Mutations in a minibinder against a Bacilli phosphoesterase

The target is a phosphoesterase from Bacilli, possibly one domain of it: MNVLIISDSHGLEEELQTIAKRHEAEVDLMIHCGDSELETRHPALEPYAVVKGNCDFAGDFKDELLLNADSRKILVTHGHLHGIKETLLNVYYRAEELGADIICFGHSHIAGSEVLREKLMINPGSIRLPRVRRTESYAILTLENDAATVRFYDQAGNEIEDLQNRVTL

The starting design is a 68-residue minibinder: MKKMNFRKLMQLANVVEDKIDSKDVTPEDFAKFTPEQLELVEEFLPFEEEFTPEMQEIVKKFKEFRNQ

Predicted starting complex, target first:
Amino acid sequence: MNVLIISDSHGLEEELQTIAKRHEAEVDLMIHCGDSELETRHPALEPYAVVKGNCDFAGDFKDELLLNADSRKILVTHGHLHGIKETLLNVYYRAEELGADIICFGHSHIAGSEVLREKLMINPGSIRLPRVRRTESYAILTLENDAATVRFYDQAGNEIEDLQNRVTL
Amino acid sequence: MKKMNFRKLMQLANVVEDKIDSKDVTPEDFAKFTPEQLELVEEFLPFEEEFTPEMQEIVKKFKEFRNQ
């Protein structure tokens, strides 16, 4: 099970389509964690399950999605409603309520992943406006039984190897 | 080799954004940092080549402050 995760694209169109096309044969699910700044039915968003970010004023995106990935559940939210810049605990408790093992979010534009208690937290970073680290990024989550591997890629599709994380769920 | 801690990187970003004008950073700006915040900057020095040019300039000024 392979899940493509992108976020905080802030008006990019062709780049979203190029990345989706690049991985369409290998991923089973594509997620956009918000701040696309595009209309809900924009063609660039078609491959993605999309949530509303704090910069999304047009469209009727939902604030959160709960998606199935094999036997696991993924909570998708932008994170601005949960204060993720200050703490991951609010979004953790929301995932606990919903029975999600994996949380995909954005908002901070800071790429990374880690396990908080028993839940895998993933921020793909920003494909347009990275903070602190200079590289625009997106991520691919691979689920194999109880193993989860998060790989990060730059906009050209080259892996950012130091961000790779492999964990047991 | 130590990887960048995701949550600490977010804390670093928040402190820098709160206390530094990235377009006019000076070594004296770090006098506003707590000892814990200075240690946070120190922890990320090994990763500076991966930072934005703006963040690299901030790290450069931190090193100047530290050497005074």

The site combines nonpolar side chains with exposed backbone and charged groups. The binder's first helix lies against target L88, F105, I110 and the strand around G112 and E114. A binder loop, residues 49 to 52, runs along the target loop carrying V132, R133 and R134. All structures and binding effects here are model predictions, and experiments might show otherwise. Each variant is compared with the parent sequence, meaning the best design up to that point.

Variant 1. E50N changes a binder loop glutamate that forms a salt bridge with target R133, pairs its backbone with R134 and sits near the like-charged D162. Predicted binding after the mutation is about the same, and E50 stays. N50 retains only the backbone hydrogen bond, so the lost attraction and the relieved repulsion may cancel.

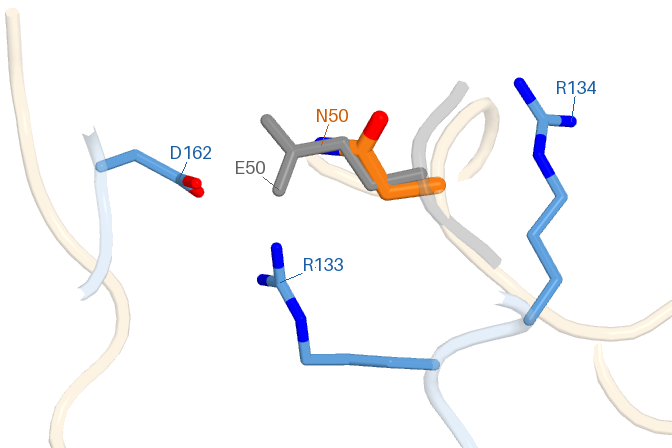
E50N with target R133, R134 and D162, showing the old side chain in gray, the new one in orange and target residues in blue. In every panel, a dashed line is a polar contact in that particular model; the text goes by what most predictions agree on, which may be fewer bonds.

Variant 2. E49K reverses the charge of the neighboring binder residue, whose backbone hydrogen-bonds to target R134. With it in place, the target is predicted to be engaged about as well as by the parent sequence, which stands. K49 only grazes R134, suggesting that the original bond adds little.

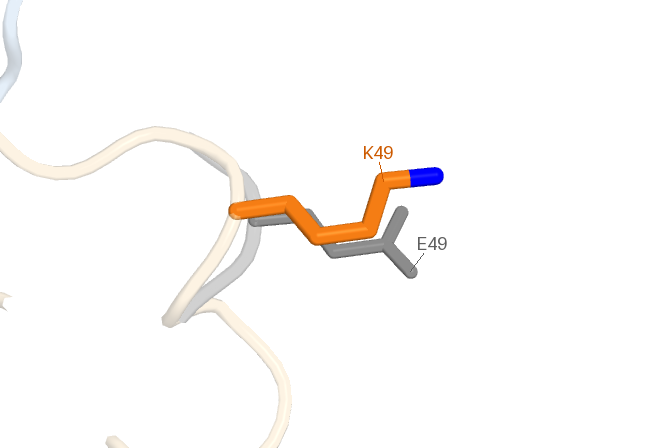
E49K, with no target residue near enough to be drawn.

Variant 3. E50Y puts an aromatic ring in place of the glutamate beside target R133 and D162. The model estimates that this boosts binding, and Y50 joins the parent sequence. The tyrosine rests against both residues and keeps the backbone bond to R134. It probably helps by covering this surface without bringing a negative charge close to D162.

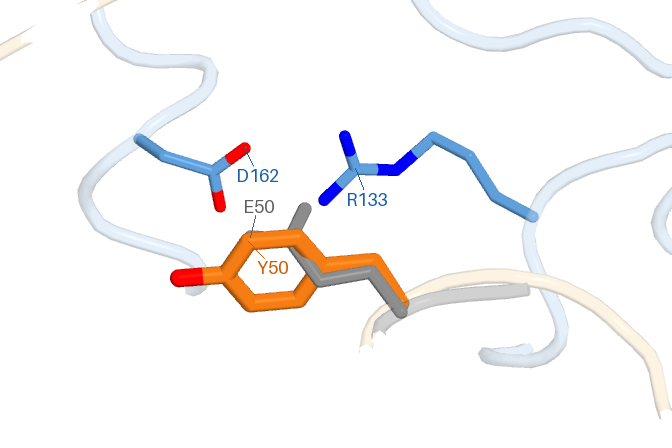
E50Y with target R133 and D162.

Variant 4. F51M replaces the binder loop phenylalanine that lies against target V132. The computed effect on binding is unfavorable, so F51 stays. M51 makes only glancing contact with target V132, R133 and R134, and binder Y50 comes away from target D162. A flexible chain may brace this loop less well than a rigid ring.

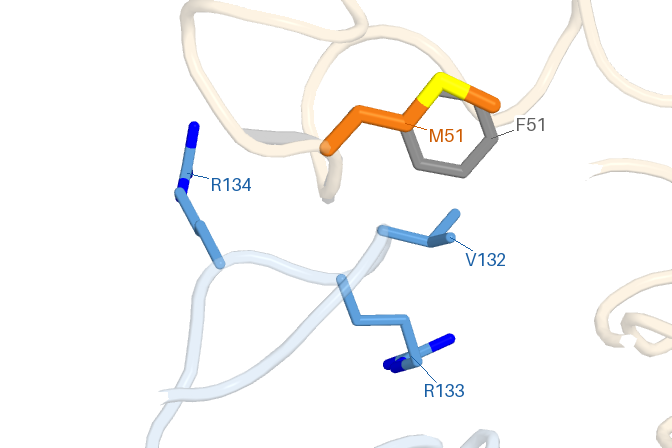
F51M with target V132, R133 and R134.

Variant 5. F6Q places a polar amide in the first helix, where the phenylalanine nestles among target F105, I110, A111, G112, S113, E114 and N123. Once it is introduced, the design is predicted to become a much weaker binder, and the mutation is dropped. Q6 hydrogen-bonds to the backbone of I110 and G112 but fits closely only against G112. The new bonds apparently cannot repay the loss of broad nonpolar contact.

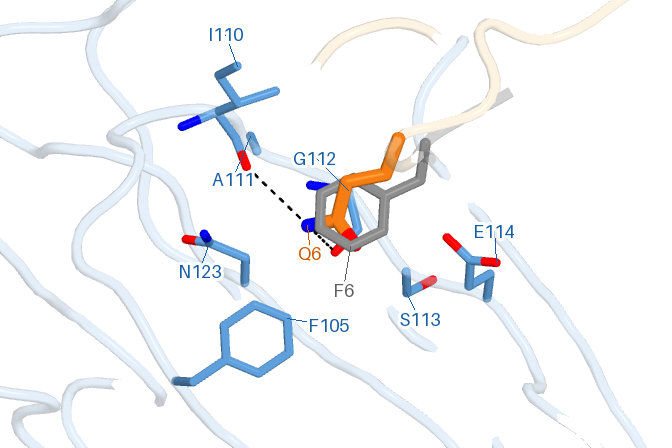
F6Q with target F105, I110 through E114, and N123.

Variant 6. F51V substitutes a short, branched side chain for the ring that touches target V132. Modelled binding after this mutation is far weaker, and F51 is retained. V51 still meets V132, but elsewhere binder M4 leaves target R133, and binder F6 trades target I110 and A111 for L88. As with methionine, contacts change beyond the mutated residue, which suggests that the ring helps seat the binder.

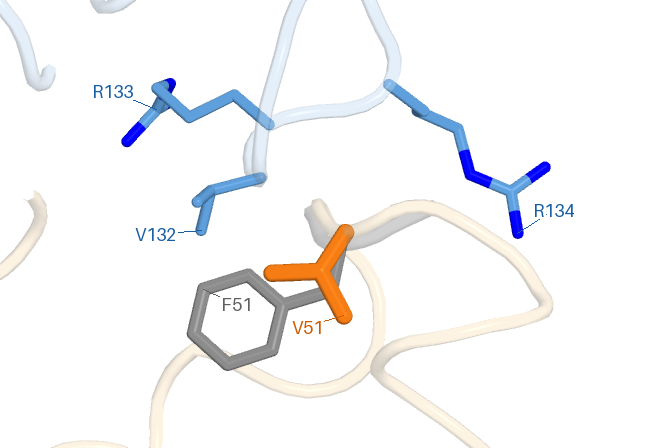
F51V with target V132, R133 and R134.

Variant 7. L9F enlarges a first-helix residue that sits against target I110, V132 and R133. With it in place, predicted engagement is far worse than for the parent sequence, which keeps L9. F9 touches the same residues, while binder M4 loses target R133 and binder F51 gains a backbone bond to target R134. The ring may be too bulky here, although the contacts alone do not explain so large a loss.

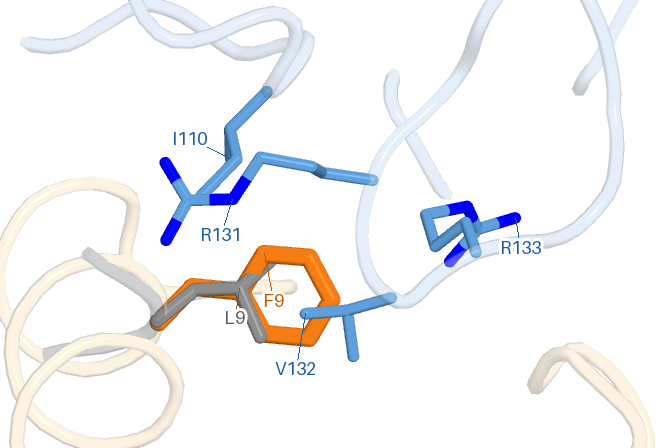
L9F with target I110, R131, V132 and R133.

Variant 8. F6L puts a smaller hydrophobic residue in place of the ring lying between target F105, N123 and the stretch from I110 to E114. The model estimates little change in binding, and F6 stays. L6 touches I110, G112 and S113, and its backbone bonds to E114. The binder also gains hydrogen bonds from F51 and Q56 to target R134, which may offset the reduced packing. In this background, leucine seems to preserve enough of the nonpolar contact that glutamine gives up.

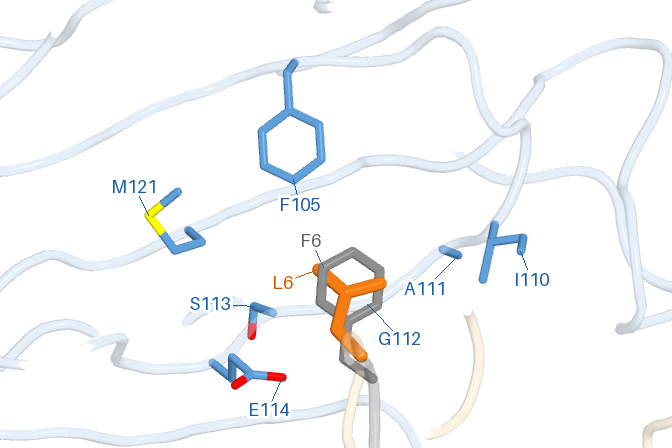
F6L with target F105, I110 through E114, and M121.

Variant 9. Q56W brings a large aromatic group to the binder's fourth helix, where glutamine just brushes target R134. Once it is introduced, the binder is expected to be neither tighter nor weaker, and Q56 remains. W56 is equally marginal to R134, so its extra surface probably goes unused.

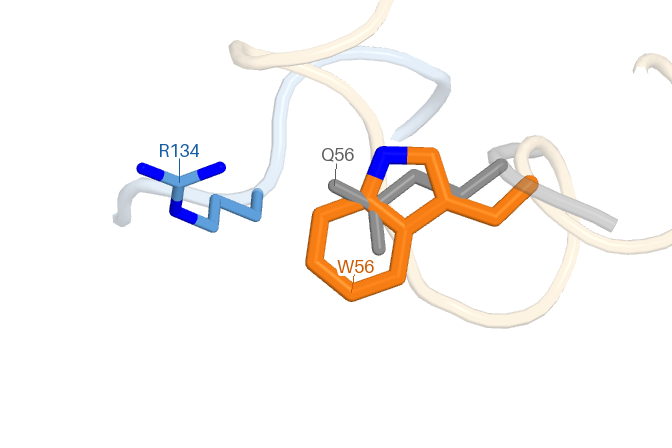
Q56W with target R134.

Variant 10. E17M removes the first-helix charge that forms a salt bridge with target R131. Computed binding afterward is about the same, and the parent sequence is unchanged. M17 has no lasting contact with the target. The bridge appears dispensable, as ion pairs often are when water competes for both charges.

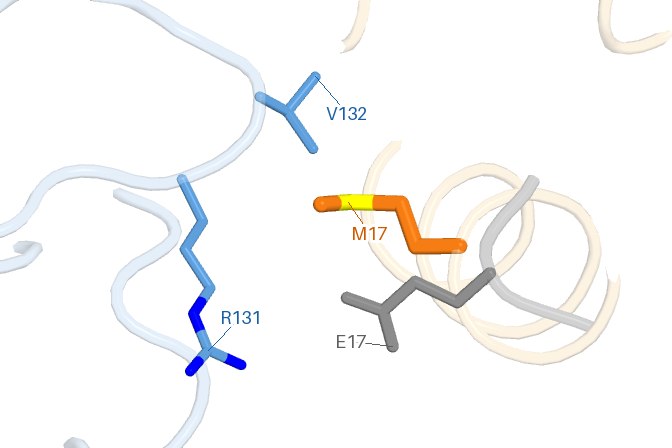
E17M with target R131 and V132.

Variant 11. L9A trims the leucine that meets target I110, V132 and R133. With alanine in place, the modelled target is engaged about as well as by the parent sequence, so L9 stays. A9 scarcely reaches I110 and V132, and a few contacts elsewhere lapse. Taken with L9F, this suggests that the position tolerates lost volume much better than added volume.

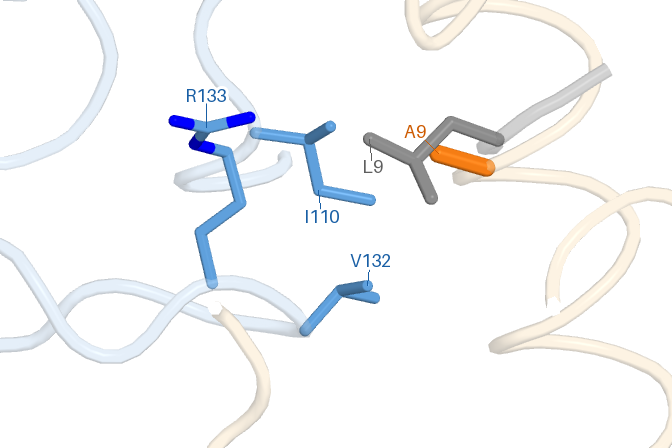
L9A with target I110, V132 and R133.

Variant 12. Y50L exchanges the loop tyrosine resting on target R133 and D162 for an aliphatic residue. The model estimates that binding improves, and L50 is carried forward. L50 keeps only the backbone pairing with target R134, while binder F51 gains a backbone bond to that arginine. The tyrosine's contacts are thus not required. Since tyrosine and leucine help where asparagine does not, hydrophobic character may favor a useful loop position, though the contacts do not settle this.

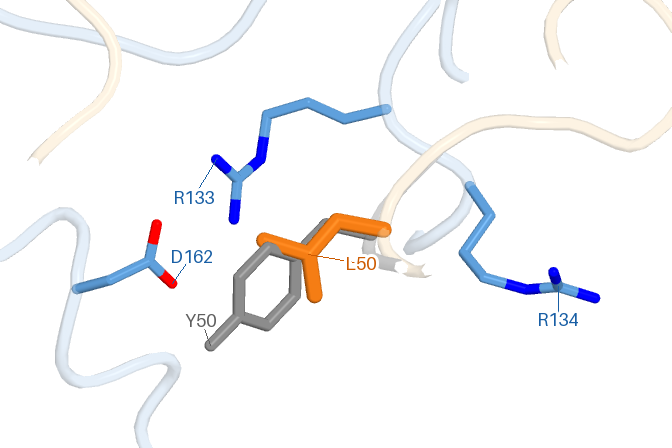
Y50L with target R133, R134 and D162.

Variant 13. K3Y replaces a lysine near the binder's N terminus that hydrogen-bonds to the backbone of target Q164. The predicted effect is unfavorable for binding, and K3 is kept. Y3 loses that bond and only skims target D162. Binder F51 also loses its bond to target R134, although binder M10 gains contacts. Lysine's flexible reach and positive charge probably suit this spot near an acidic residue.

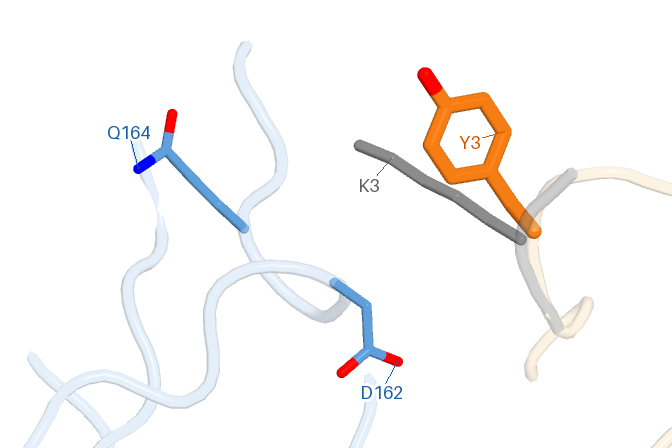
K3Y with target D162 and Q164.

Variant 14. R7I changes a first-helix arginine that lies against target L88 and E114, holding E114 through both a salt bridge and a backbone hydrogen bond. Once it is introduced, the design is predicted to become a tighter binder, and I7 enters the parent sequence. Isoleucine gives up the salt bridge but keeps the other contacts and reaches target L116. Binder N5 and the F6 backbone gain bonds to target E114, and binder M10 meets target I84, while binder N14 releases target K85. A branched hydrocarbon likely suits the two leucines, with the new hydrogen bonds satisfying E114.

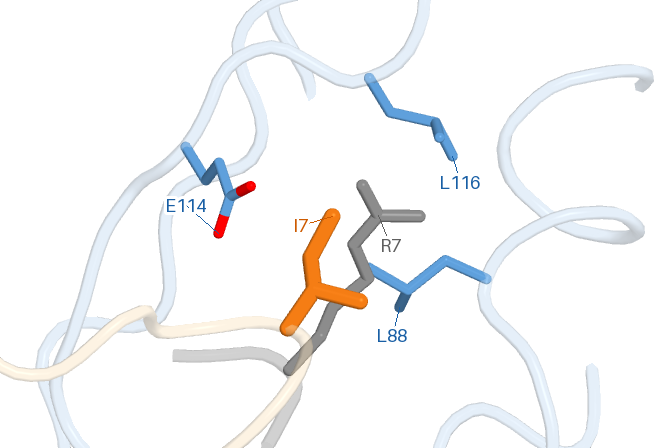
R7I with target L88, E114 and L116.

Variant 15. F6L now comes in a parent sequence carrying I7 and L50, where the ring still contacts target F105, I110 through E114, and N123. Predicted binding after the mutation is weaker, and F6 stays. L6 keeps its backbone bond to E114 but lies against only G112 and S113. Binder I7 loses target L116, and binder M10 loses target I84 and F105. This surrounding packing seems to depend on the ring, which could explain why a previously neutral mutation now has a cost.

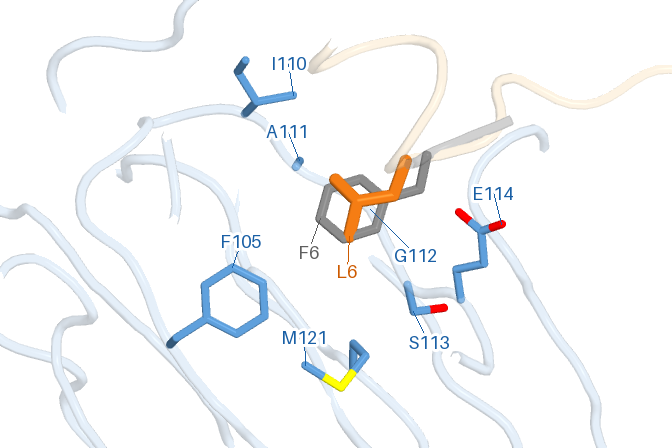
F6L with target F105, I110 through E114, and M121.

Variant 16. E17Q neutralizes the glutamate paired with target R131 while preserving its size. With it in place, the target is expected to be engaged about as well as by the parent sequence, which retains E17. Q17 makes only faint contact with R131. As with E17M, the salt bridge seems to contribute little.

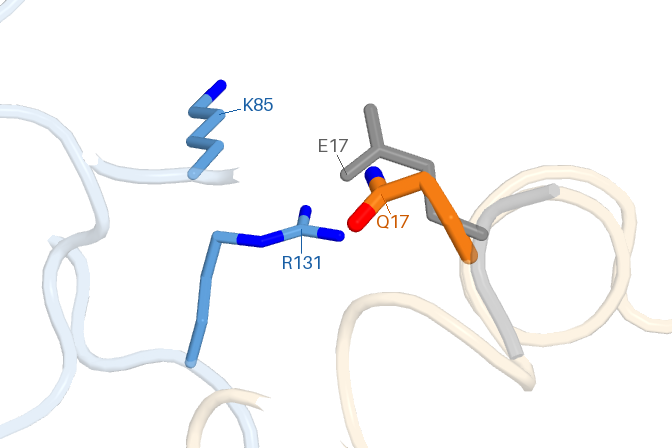
E17Q with target K85 and R131.

Variant 17. E49G strips the side chain from a loop residue whose backbone bonds to target R134. The model estimates that binding is essentially unchanged, and E49 remains. G49 makes the same bond. Together with E49K, this implies that the side chain matters little here.

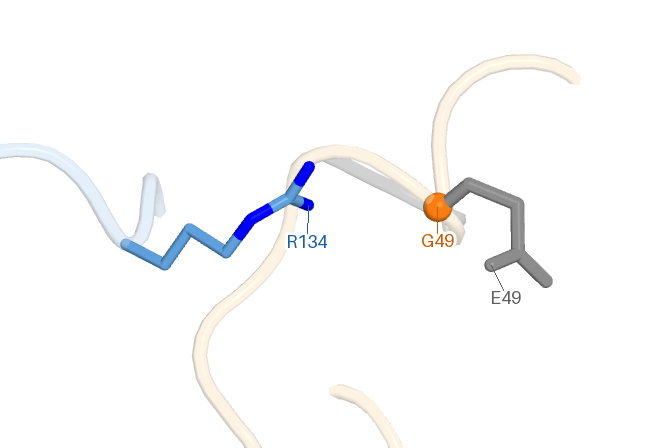
E49G with target R134.

Variant 18. K23E reverses a charge in a binder loop that has no persistent contact with the target. The computed effect on binding is neutral, and the mutation is not kept. E23 also stays clear of the target, probably too far away for its charge to matter.

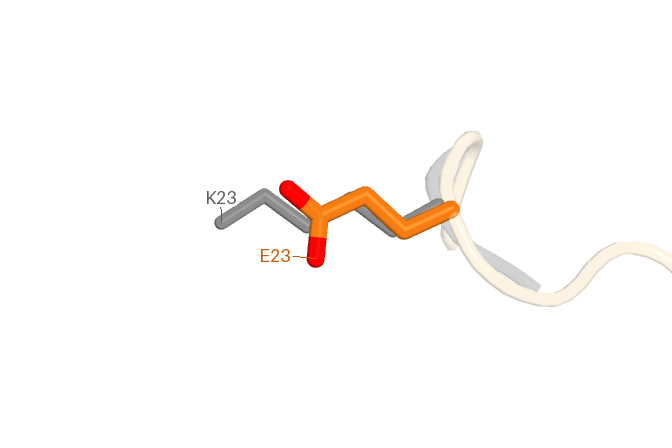
K23E, with no target residue near enough to be drawn.

The best design comes from variant 14 and carries R7I and E50L relative to the start. It is predicted to bind far better than the starting design, with a confidently modelled interface.

Its sequence is: MKKMNFIKLMQLANVVEDKIDSKDVTPEDFAKFTPEQLELVEEFLPFEELFTPEMQEIVKKFKEFRNQ

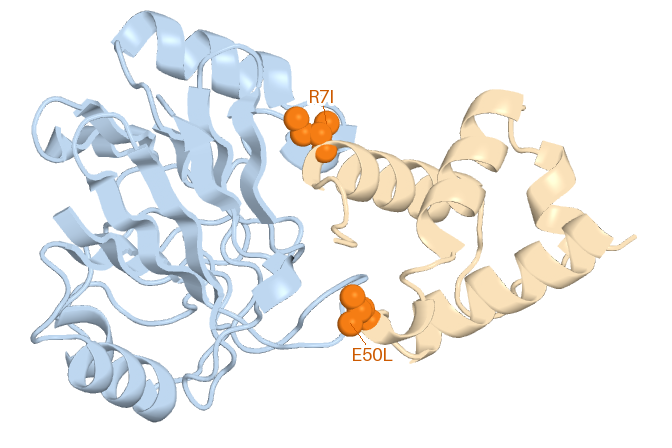
The whole final complex, with the target pale blue, the binder pale orange and the side chains from R7I and E50L as orange spheres.

The predictions favor a binder that covers the target's nonpolar surface with its first helix and follows target V132 to R134 with a hydrogen-bonded loop. On the helix, they prefer phenylalanine at position 6, against target F105, I110 and the adjoining strand, and a branched hydrophobic residue such as isoleucine at 7, beside target L88 and L116. Binder position 9 accepts leucine or the smaller alanine. In the loop, they favor leucine at 50 and phenylalanine at 51, with the backbone of residues 50 to 52 free to bond to target R134 and V132. Lysine at binder position 3 is worth keeping for its bond to target Q164.

The changes to avoid, by these predictions, are a polar or smaller residue at binder position 6, an aromatic ring at 3 or 9, and loss of the ring at 51. The mutations tried at 17, 23, 49 and 56 make little difference, and none of the starting salt bridges appears essential to modelled binding.